Q: The target is an auto-transporter adhesin head GIN domain-containing protein from Collinsella, possibly just one domain.

Target sequence: MLEGTYAVSAQTPVGSKRGEVTFSHGANGALRAVLNVRGLNIALSSARAEGDFFELSGTISHVLMGKVPFTCTGSVEGDRLIATARSGSVSISLSGMRKELSGRTA

Starting antibody Fv: VH: EVQLVQSGAEVKKPGSSVKVSCKASGYIFTDYNMHWVRQAPGQGLEWIGEIDPEYDETKYNQKFKDRATLTVDKSTSTAYMELSSLRSEDTAVYYCARDVELFGLLLLDVWGQGTLVTVSS VL: DIQMTQSPSSVSASVGDRVTITCKASQSIGNYLAWYQQKPGKSPKLLIYKAGGKQSGVPSRFSDSGSGTDFTLTISSLQPEDFATYFCQQYYGGIMTFGGGTKVEIK

Modelled complex:
């Protein structure tokens, strides 16, 4: 089950970077995703799911590089998230855990 | 309009400490790590360390780990570097610099004006 | 720590010359390298980084190349404002190091 908010970290050559991803479903059951990474403005153009697998694409508005296209593919097993983000020739591995959020069921 | 404004020059005696401040403006202070870099007269750049102001997490160049302390004050958007047990070879210009990162590439995109610290007897 | 060996340490050149500056990393750093320009009495300025990205206001005569361990900054036609010191920088593995710098001086 994909739904929920995940605390995500990326292991990069420059160290660990943190963010959040929230999966939900829209009116017709289509996957919705929200990515929160500090210092970045992220706009998704596509979000798809097949079982526990997901594929996201969109753009990052970056202070130096402007709008940068990216894709992110991955999966969830239980509370664990594993994914890969790609932009051009750059590839970053991500891992995360489902968060327990106060008031998420409100 | 992103700016880093550092405290003024200091003259110190050997064995003392110095604390340099770096006030940030024009951006969300806790969204970016702050680095400290020094440059001795006529020399290259030497990294001292970094601080993540969101989580108060630090990394230090091993050369400085016993003498350098990096801190932040979130309420004033100010970073501090303290260097203790000063020696004459610590005479340098000390810079703060904001990092930005994308896909594992880390860049220092905005630098403070530098603070000259002179250590002399 | 990853050591960055930058060469030459200085170069004397004339306006219009092509200048090439190299940095060599002691181990592979992939594409994760940036270049800075520093004029006398000023702070370093982010100049260019791998993947062809450039900070706003950087003239097209500046280019970078390389990957792995060997990296190059090229100034295709030197201008008077380009007389400065240039540094490469890496942060691979969580420790930042700089090249020793290359001073570009008027001939």
């Amino acid at each position: 089950m994909l739904e929920g908010t995940y605390a995500v970290s990326a292991q990069t050559p420059v160290g660990s970077k943190r963010g959040e991803v929230t999966f939900s479903h829209g009116a017709n059951g289509a996957l919705r995703a929200v990515l929160n990474v500090r210092g970045l403005n992220i706009a998704l153009s596509s979000a798809r799911a097949e079982g526990d697998f997901f594929e996201l694409s969109g753009t990052i508005s970056h202070v130096l590089m402007g709008k940068v296209p990216f894709t992110c593919t991955g999966s969830v097993e239980g509370d664990r998230l594993i994914a890969t983000a790609r932009s051009g020739s750059v590839s970053i591995s991500l891992s995360g855990m489902r968060k327990e959020l106060s008031g998420r069921t409100a | 309009e992103v700016q880093l404004v550092q405290s003024g020059a200091e003259v110190k005696k050997p064995g003392s400490s110095v604390k340099v401040s770096c006030k940030a403006s024009g951006y969300i202070f806790t969204d970016y790590n702050m680095h400290w870099v020094r440059q001795a007269p006529g020399q290259g750049l030497e990294w001292i360390g970094e601080i993540d102001p969101e989580y108060d997490e630090t990394k230090y160049n091993q050369k400085f780990k016993d003498r350098a302390t990096l801190t932040v004050d979130k309420s004033t958007s100010t970073a501090y570097m303290e260097l203790s047990s000063l020696r004459s070879e610590d005479t340098a210009v000390y810079y703060c610099a904001r990092d930005v990162e994308l896909f594992g590439l880390l860049l220092l995109d905005v630098w403070g004006q530098g603070t000259l610290v002179t250590v002399s007897s | 720590d990853i050591q960055m060996t930058q060469s030459p340490s200085s170069v004397s050149a004339s306006v219009g010359d092509r200048v090439t500056i190299t940095c060599k990393a002691s181990q592979s750093i992939g594409n994760y390298l940036a270049w800075y320009q520093q004029k006398p009495g000023k702070s370093p300025k982010l100049l260019i980084y791998k993947a062809g990205g450039k900070q706003s206001g950087v003239p097209s005569r500046f280019s970078d190349s390389g990957s792995g361990t060997d990296f190059t900054l090229t100034i295709s036609s030197l201008q008077p404002e380009d007389f400065a010191t240039y540094f490469c920088q890496q942060y691979y593995g969580g420790i930042m190091t700089f090249g020793g710098g290359t001073k570009v001086e008027i001939k």

A: All structures and binding effects discussed here are predicted by computation rather than measured.

Q: With each chain numbered sequentially, H: and L: marking the antibody's heavy and light chains and target residues unprefixed, what does H:Glu101Leu/L:Gly52Leu/L:Gly94Leu do in the first trial?

A: Predicted binding is much weaker. Originally H:Glu101 lies against Val14 and Lys17, L:Gly94 grazes Pro13 and Val14, and L:Gly52 makes no lasting contact. The variant has no reliable bound structure, and no single mutation can be blamed.

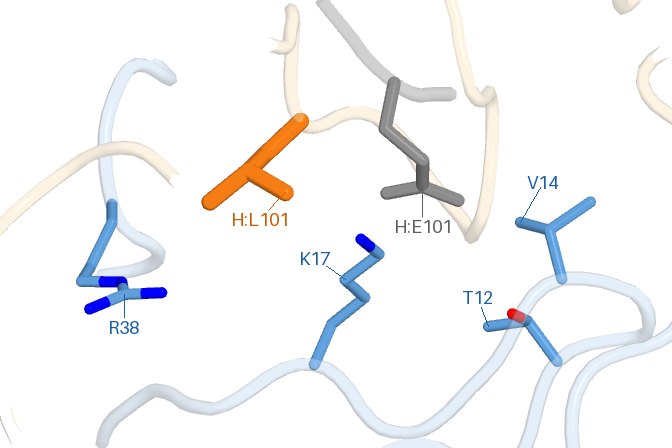
H:Glu101Leu near Val14, Lys17 and Arg38, with the old side chain gray, the new one orange and target residues blue. Each close-up shows one of several predicted models, with close polar atoms joined by dashes; the text counts only contacts that most of the models share.

Q: And H:Glu101Leu alone?

A: Computed binding goes down. The leucine cannot be placed with confidence, but glutamate's negative charge may suit the neighbouring Lys17 better than a hydrocarbon does.

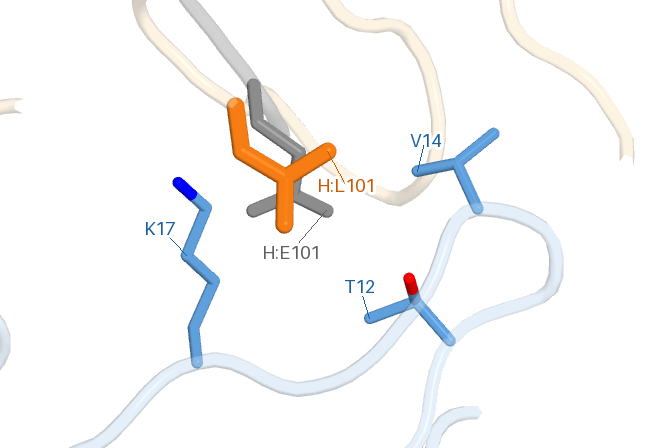
H:Glu101Leu with Thr12, Val14 and Lys17.

Q: What about H:Tyr32Phe, in CDR-H1?

A: Predicted binding is about the same, so the starting design stays. Both rings rest against Gly39, suggesting that the hydroxyl adds little.

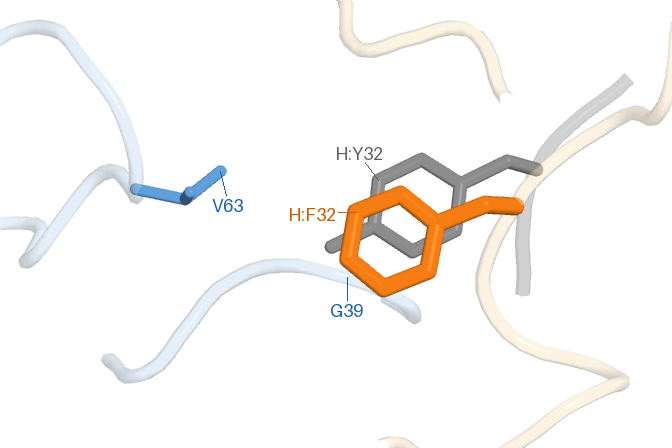
H:Tyr32Phe beside Gly39 and Val63.

Q: How does H:Asp31Asn/H:Leu102Thr/H:Phe103Ile fare?

A: It gives weaker predicted binding. Beforehand, H:Asp31 touches Arg38, while in CDR-H3, H:Leu102 meets His62, Met65 and Val68, and H:Phe103 meets Ile60, Ser87, Val90 and Ile92. Smaller side chains may fill this largely hydrophobic surface poorly, though their placement is uncertain.

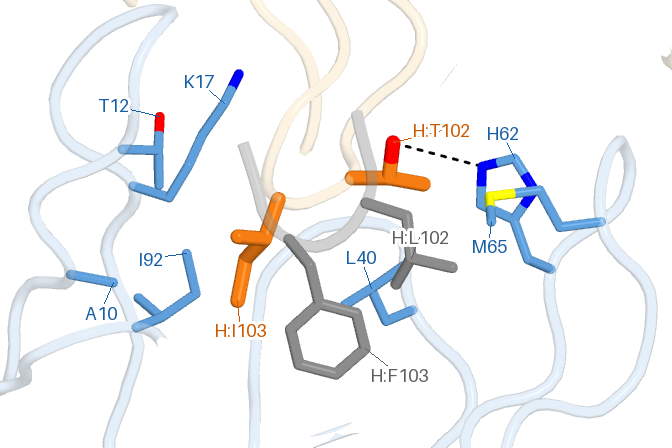
H:Leu102Thr/H:Phe103Ile with Leu40, His62, Met65 and Ile92.

Q: What happens with H:Asp52Gly/H:Glu101Tyr/L:Gly93Leu?

A: Computed binding goes down sharply, leaving no dependable model of the complex. The trial removes the carboxylate that pairs H:Asp52 with Arg38, replaces the glutamate beside Lys17, and adds bulk where L:Gly93 hydrogen-bonds to the Pro13 backbone. Any of these could matter.

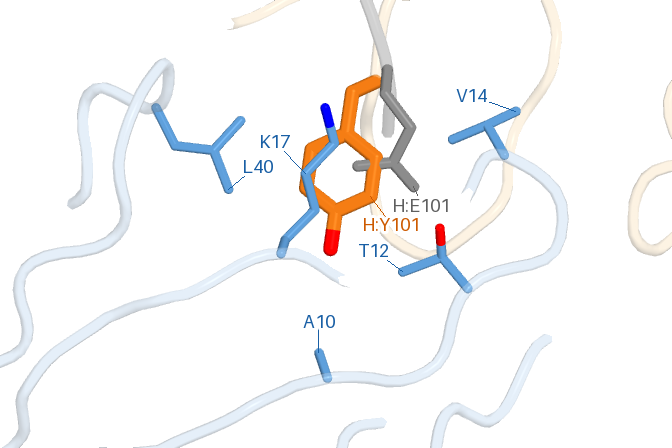
H:Glu101Tyr near Val14, Lys17 and Leu40.

Q: And H:Tyr32Leu/H:Arg98Gly/L:Tyr32Thr?

A: Predicted binding is much stronger, and this becomes the best design so far. H:Leu32 trades the tyrosine's Gly39 contact for Val63 and Leu64. H:Arg98 skims Val63, whereas its replacement skims Leu64, and L:Thr32 keeps the Pro13 contact.

Elsewhere, H:Val2 gains Leu64, H:Val100 gains Met65 and H:Phe103 gains Phe70. H:Asp31 leaves Arg38, and Arg18 loses both H:Tyr55 and its salt bridge to H:Glu57. Smaller side chains may let the antibody settle around the hydrophobic Val63 to Met65 stretch, but the credit belongs to the mutations as a group.

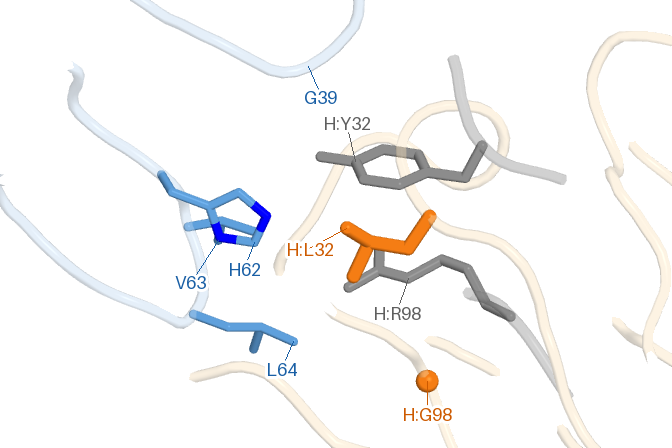
H:Tyr32Leu/H:Arg98Gly with Gly39, His62, Val63 and Leu64.

Q: Building on that, what does L:Ile95Pro do?

A: Computed binding goes down. Neither residue holds a target contact, yet H:Phe103 loses Ile92, L:Thr32 loses Pro13 and L:Tyr91 loses Val14, while H:Lys59 gains a hydrogen bond to the Val14 backbone. Proline may act indirectly by reshaping CDR-L3.

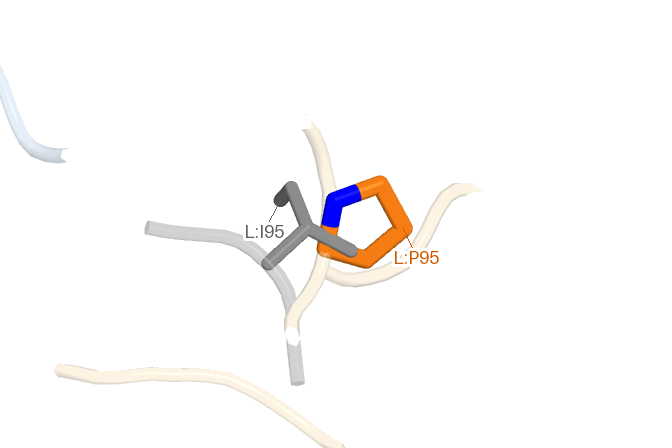
L:Ile95Pro, with no target residue near enough to draw.

Q: What about H:Val100Phe?

A: Much weaker binding is predicted. The valine nestles against His62, Leu64 and Met65, where an aromatic ring is probably too large, although no trustworthy structure shows this.

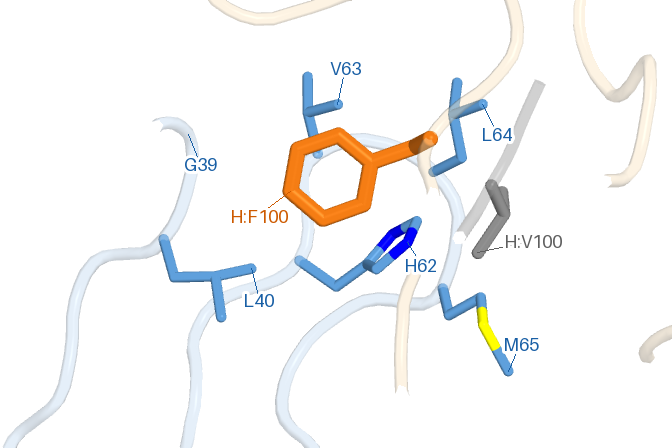
H:Val100Phe among His62, Val63, Leu64 and Met65.

Q: How does H:Tyr27Trp/L:Thr32Leu/L:Gln55Met turn out?

A: Computed binding goes down a long way. H:Tyr27 normally leans on Val63 and L:Thr32 on Pro13, while L:Gln55 just reaches Met65. Added bulk could disturb that fit, but the new contacts are unresolved.

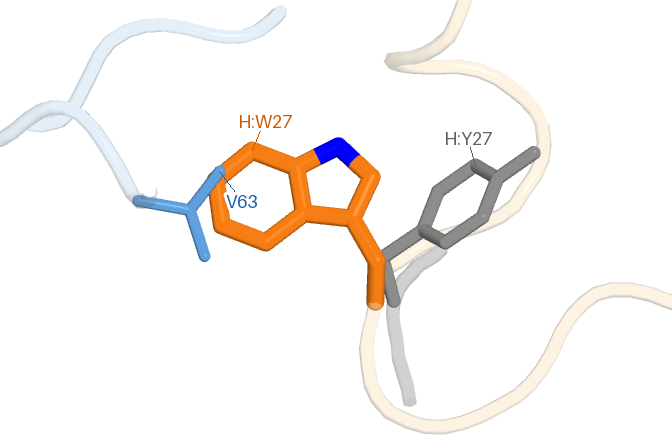
H:Tyr27Trp beside Val63.

Q: And H:Ile28Thr/H:Gly104Leu/L:Gly94Leu?

A: Predicted binding is far weaker, with no clear bound arrangement. H:Ile28 has no consistent contact to lose. Both glycines brush Pro13 and Val14, and H:Gly104 also brushes Thr12 and Ile92, so there may be little room for leucines.

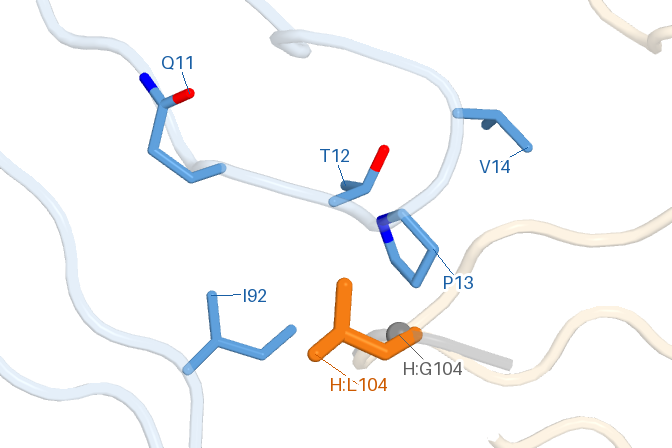
H:Gly104Leu with Thr12, Pro13, Val14 and Ile92.

Q: What comes of H:Leu106Ile?

A: Computed binding goes down steeply. The leucine sits against Val14, and the isoleucine's position is uncertain. Branching nearer the backbone might distort CDR-H3, but the contacts don't explain so large an effect.

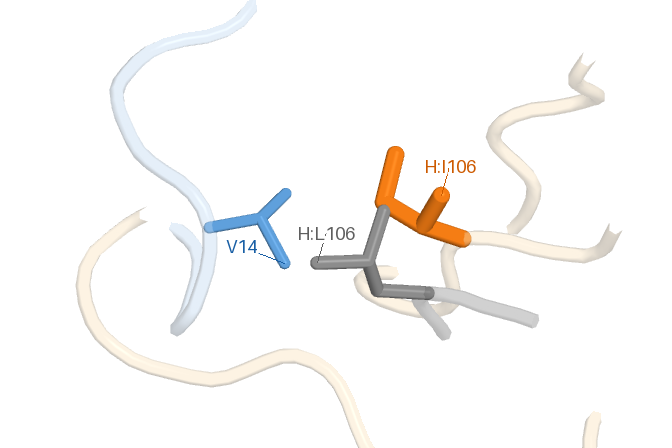
H:Leu106Ile beside Val14.

Q: What about H:Asp31Gln/H:Asp99Leu/H:Gly104Gln?

A: The prediction is much weaker binding. In the best design so far, H:Asp31 meets Gly39, H:Asp99 lightly touches His62 and Leu64, and H:Gly104 borders the Pro13 loop. Crowding at the glycine is again plausible, but it is not tested alone and the variant cannot be placed reliably.

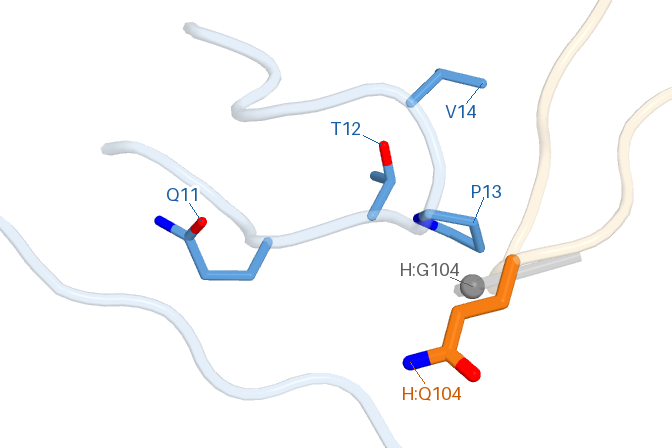
H:Gly104Gln with Gln11, Thr12, Pro13 and Val14.

Q: How does L:Gly52Leu, in CDR-L2, do by itself?

A: Computed binding goes up, making this the best design so far. Where glycine only grazes Ser89, leucine packs against Val68, which H:Leu102 gives up. L:Ala51 gains a backbone hydrogen bond with Ser89, and L:Lys54 both touches Met65 and hydrogen-bonds to its backbone. A hydrophobic anchor seems to draw CDR-L2 into the interface. The first trial contains this same mutation, so a losing combination need not condemn each member.

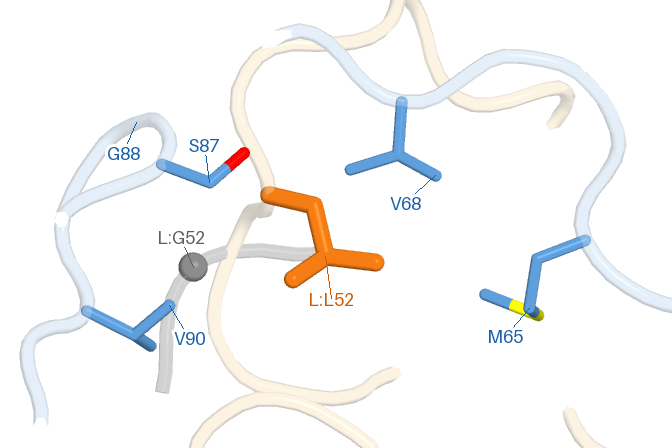
L:Gly52Leu near Met65, Val68 and Ser87, with the old binder laid onto the new pose.

Q: With that carried forward, what does L:Gly93Asn do?

A: Predicted binding becomes much weaker. The glycine's backbone hydrogen bond with Pro13 gives way to a glancing contact. L:Ala51 also loses a hydrogen bond to Ser89, and L:Lys54 stops packing against Met65, which H:Leu102 picks up. Glycine may allow a backbone shape or close approach that asparagine cannot match.

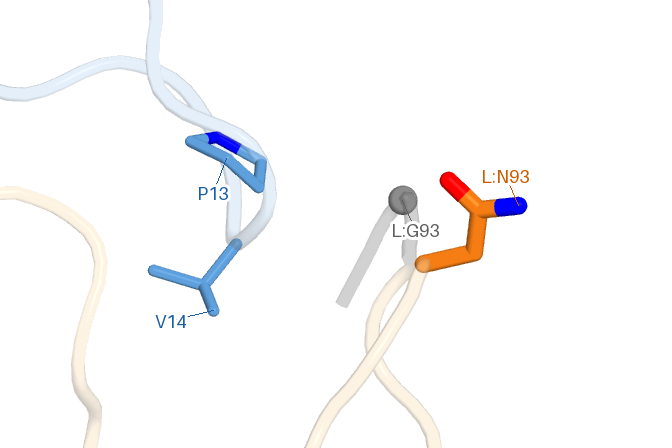
L:Gly93Asn beside Pro13 and Val14.

Q: And H:Leu108Phe?

A: Computed binding is essentially unchanged, and the mutation is not kept. H:Leu102 regains Val68, but neither side chain at H:108 engages the target steadily, which may explain the tolerance.

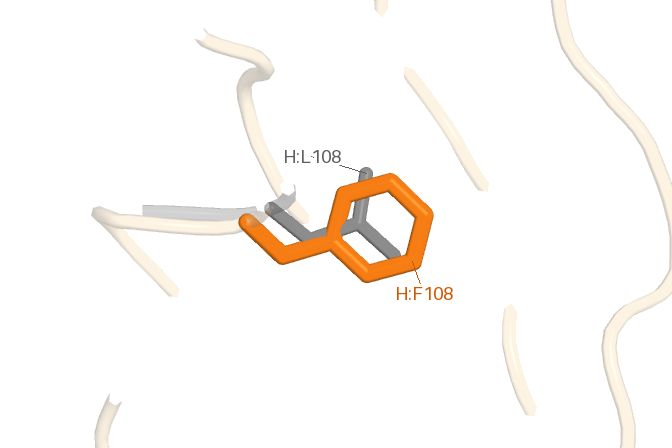
H:Leu108Phe, with no target residue within drawing range.

Q: What about the framework mutation L:Tyr49Thr?

A: Computed binding goes down markedly. Tyrosine lies against Met65, while threonine has no stable contact. L:Lys54 loses its hold on Met65 too, and H:Phe103 loses Arg86, though H:Leu102 regains Val68. The ring probably helps seat the methionine against the light chain.

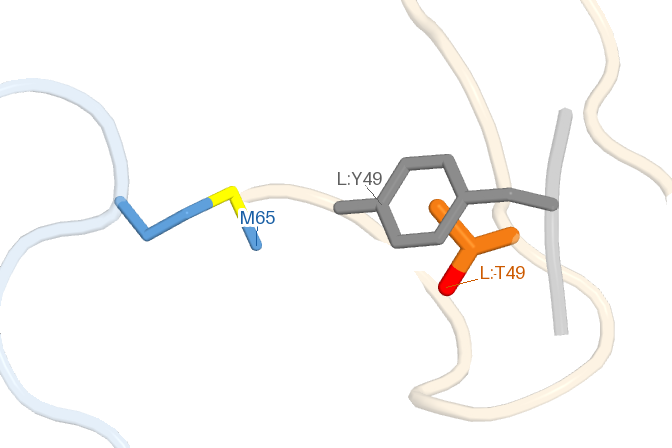
L:Tyr49Thr beside Met65.

Q: How does H:Val100Trp/H:Phe103Asn/L:Gly94Trp fare?

A: Predicted binding is far weaker, and no convincing complex emerges. Tryptophans replace small residues beside His62, Leu64 and Met65 and beside Pro13 and Val14. Polar asparagine replaces a ring lodged among Ile60, Phe70, Val90 and Ile92. Crowding and lost hydrophobic packing could both contribute.

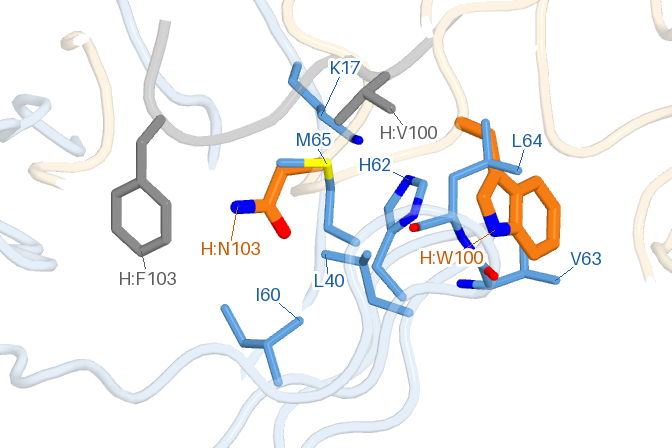
H:Val100Trp/H:Phe103Asn near Ile60, His62, Leu64 and Met65, with the variant laid onto the earlier design's pose.

Q: And H:Asp99Asn/H:Leu102Phe/L:Leu52Tyr?

A: Computed binding goes down greatly. Before the change, H:Asp99 skims Leu64, H:Leu102 contacts Leu40 and L:Leu52 contacts Val68. Aromatic rings may overfill the leucine sites, or the lost charge may matter, but the modelled structure is too uncertain to say.

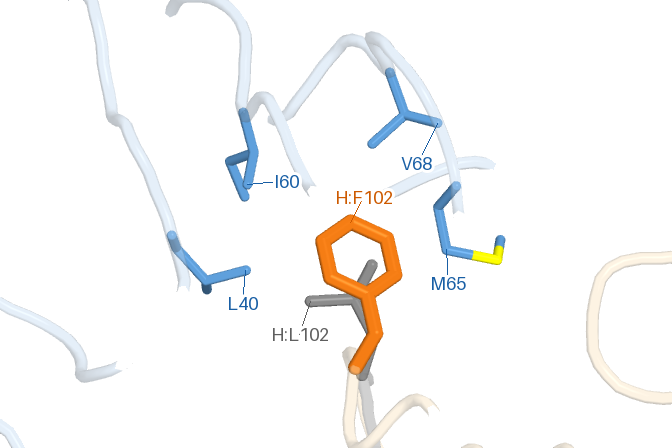
H:Leu102Phe with Leu40, Ile60, Met65 and Val68.

Q: Which design is best overall?

A: The one carrying H:Tyr32Leu/H:Arg98Gly/L:Tyr32Thr/L:Gly52Leu. Its predicted binding is much stronger than the starting design's, and its interface is modelled with moderate confidence.

Final sequence: VH: EVQLVQSGAEVKKPGSSVKVSCKASGYIFTDLNMHWVRQAPGQGLEWIGEIDPEYDETKYNQKFKDRATLTVDKSTSTAYMELSSLRSEDTAVYYCAGDVELFGLLLLDVWGQGTLVTVSS VL: DIQMTQSPSSVSASVGDRVTITCKASQSIGNTLAWYQQKPGKSPKLLIYKALGKQSGVPSRFSDSGSGTDFTLTISSLQPEDFATYFCQQYYGGIMTFGGGTKVEIK

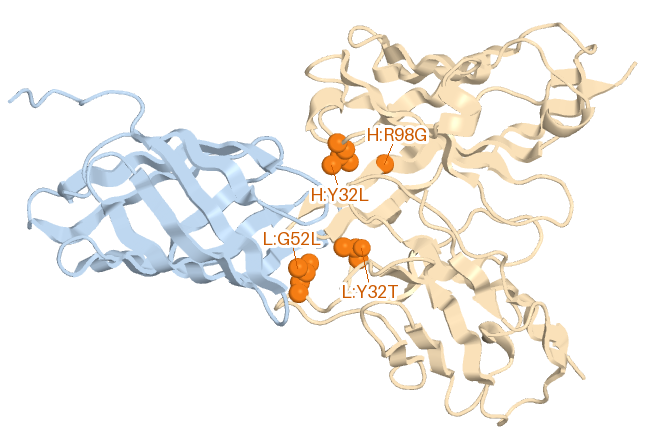
The final complex, with the target pale blue, the binder pale orange and side chains that differ from the start as orange spheres.

Q: What does this target want from a binder?

A: The predictions favor closely fitted hydrophobic side chains around Val63, Leu64, Met65 and Val68: aliphatic ones at H:Leu32, H:Val100 and L:Leu52, and a ring at L:Tyr49. A second ring, H:Phe103, occupies the patch lined by Ile60, Phe70, Val90 and Ile92, although it is only changed in combinations. At the Pro13 and Val14 loop, they favor H:Leu106 for packing, glycine at L:93 for its backbone hydrogen bond, and glutamate over leucine at H:101. Polar contacts complete the model, with CDR-L2 hydrogen-bonding to Met65, Ser87 and Ser89, and H:Glu54 forming a salt bridge with Arg38.

The predictions disfavor enlarging H:Val100, shrinking L:Tyr49, swapping H:Leu106 for isoleucine and putting proline at L:95. Side chains at H:Gly104 and L:Gly94 also look risky, though that evidence comes only from combined mutations.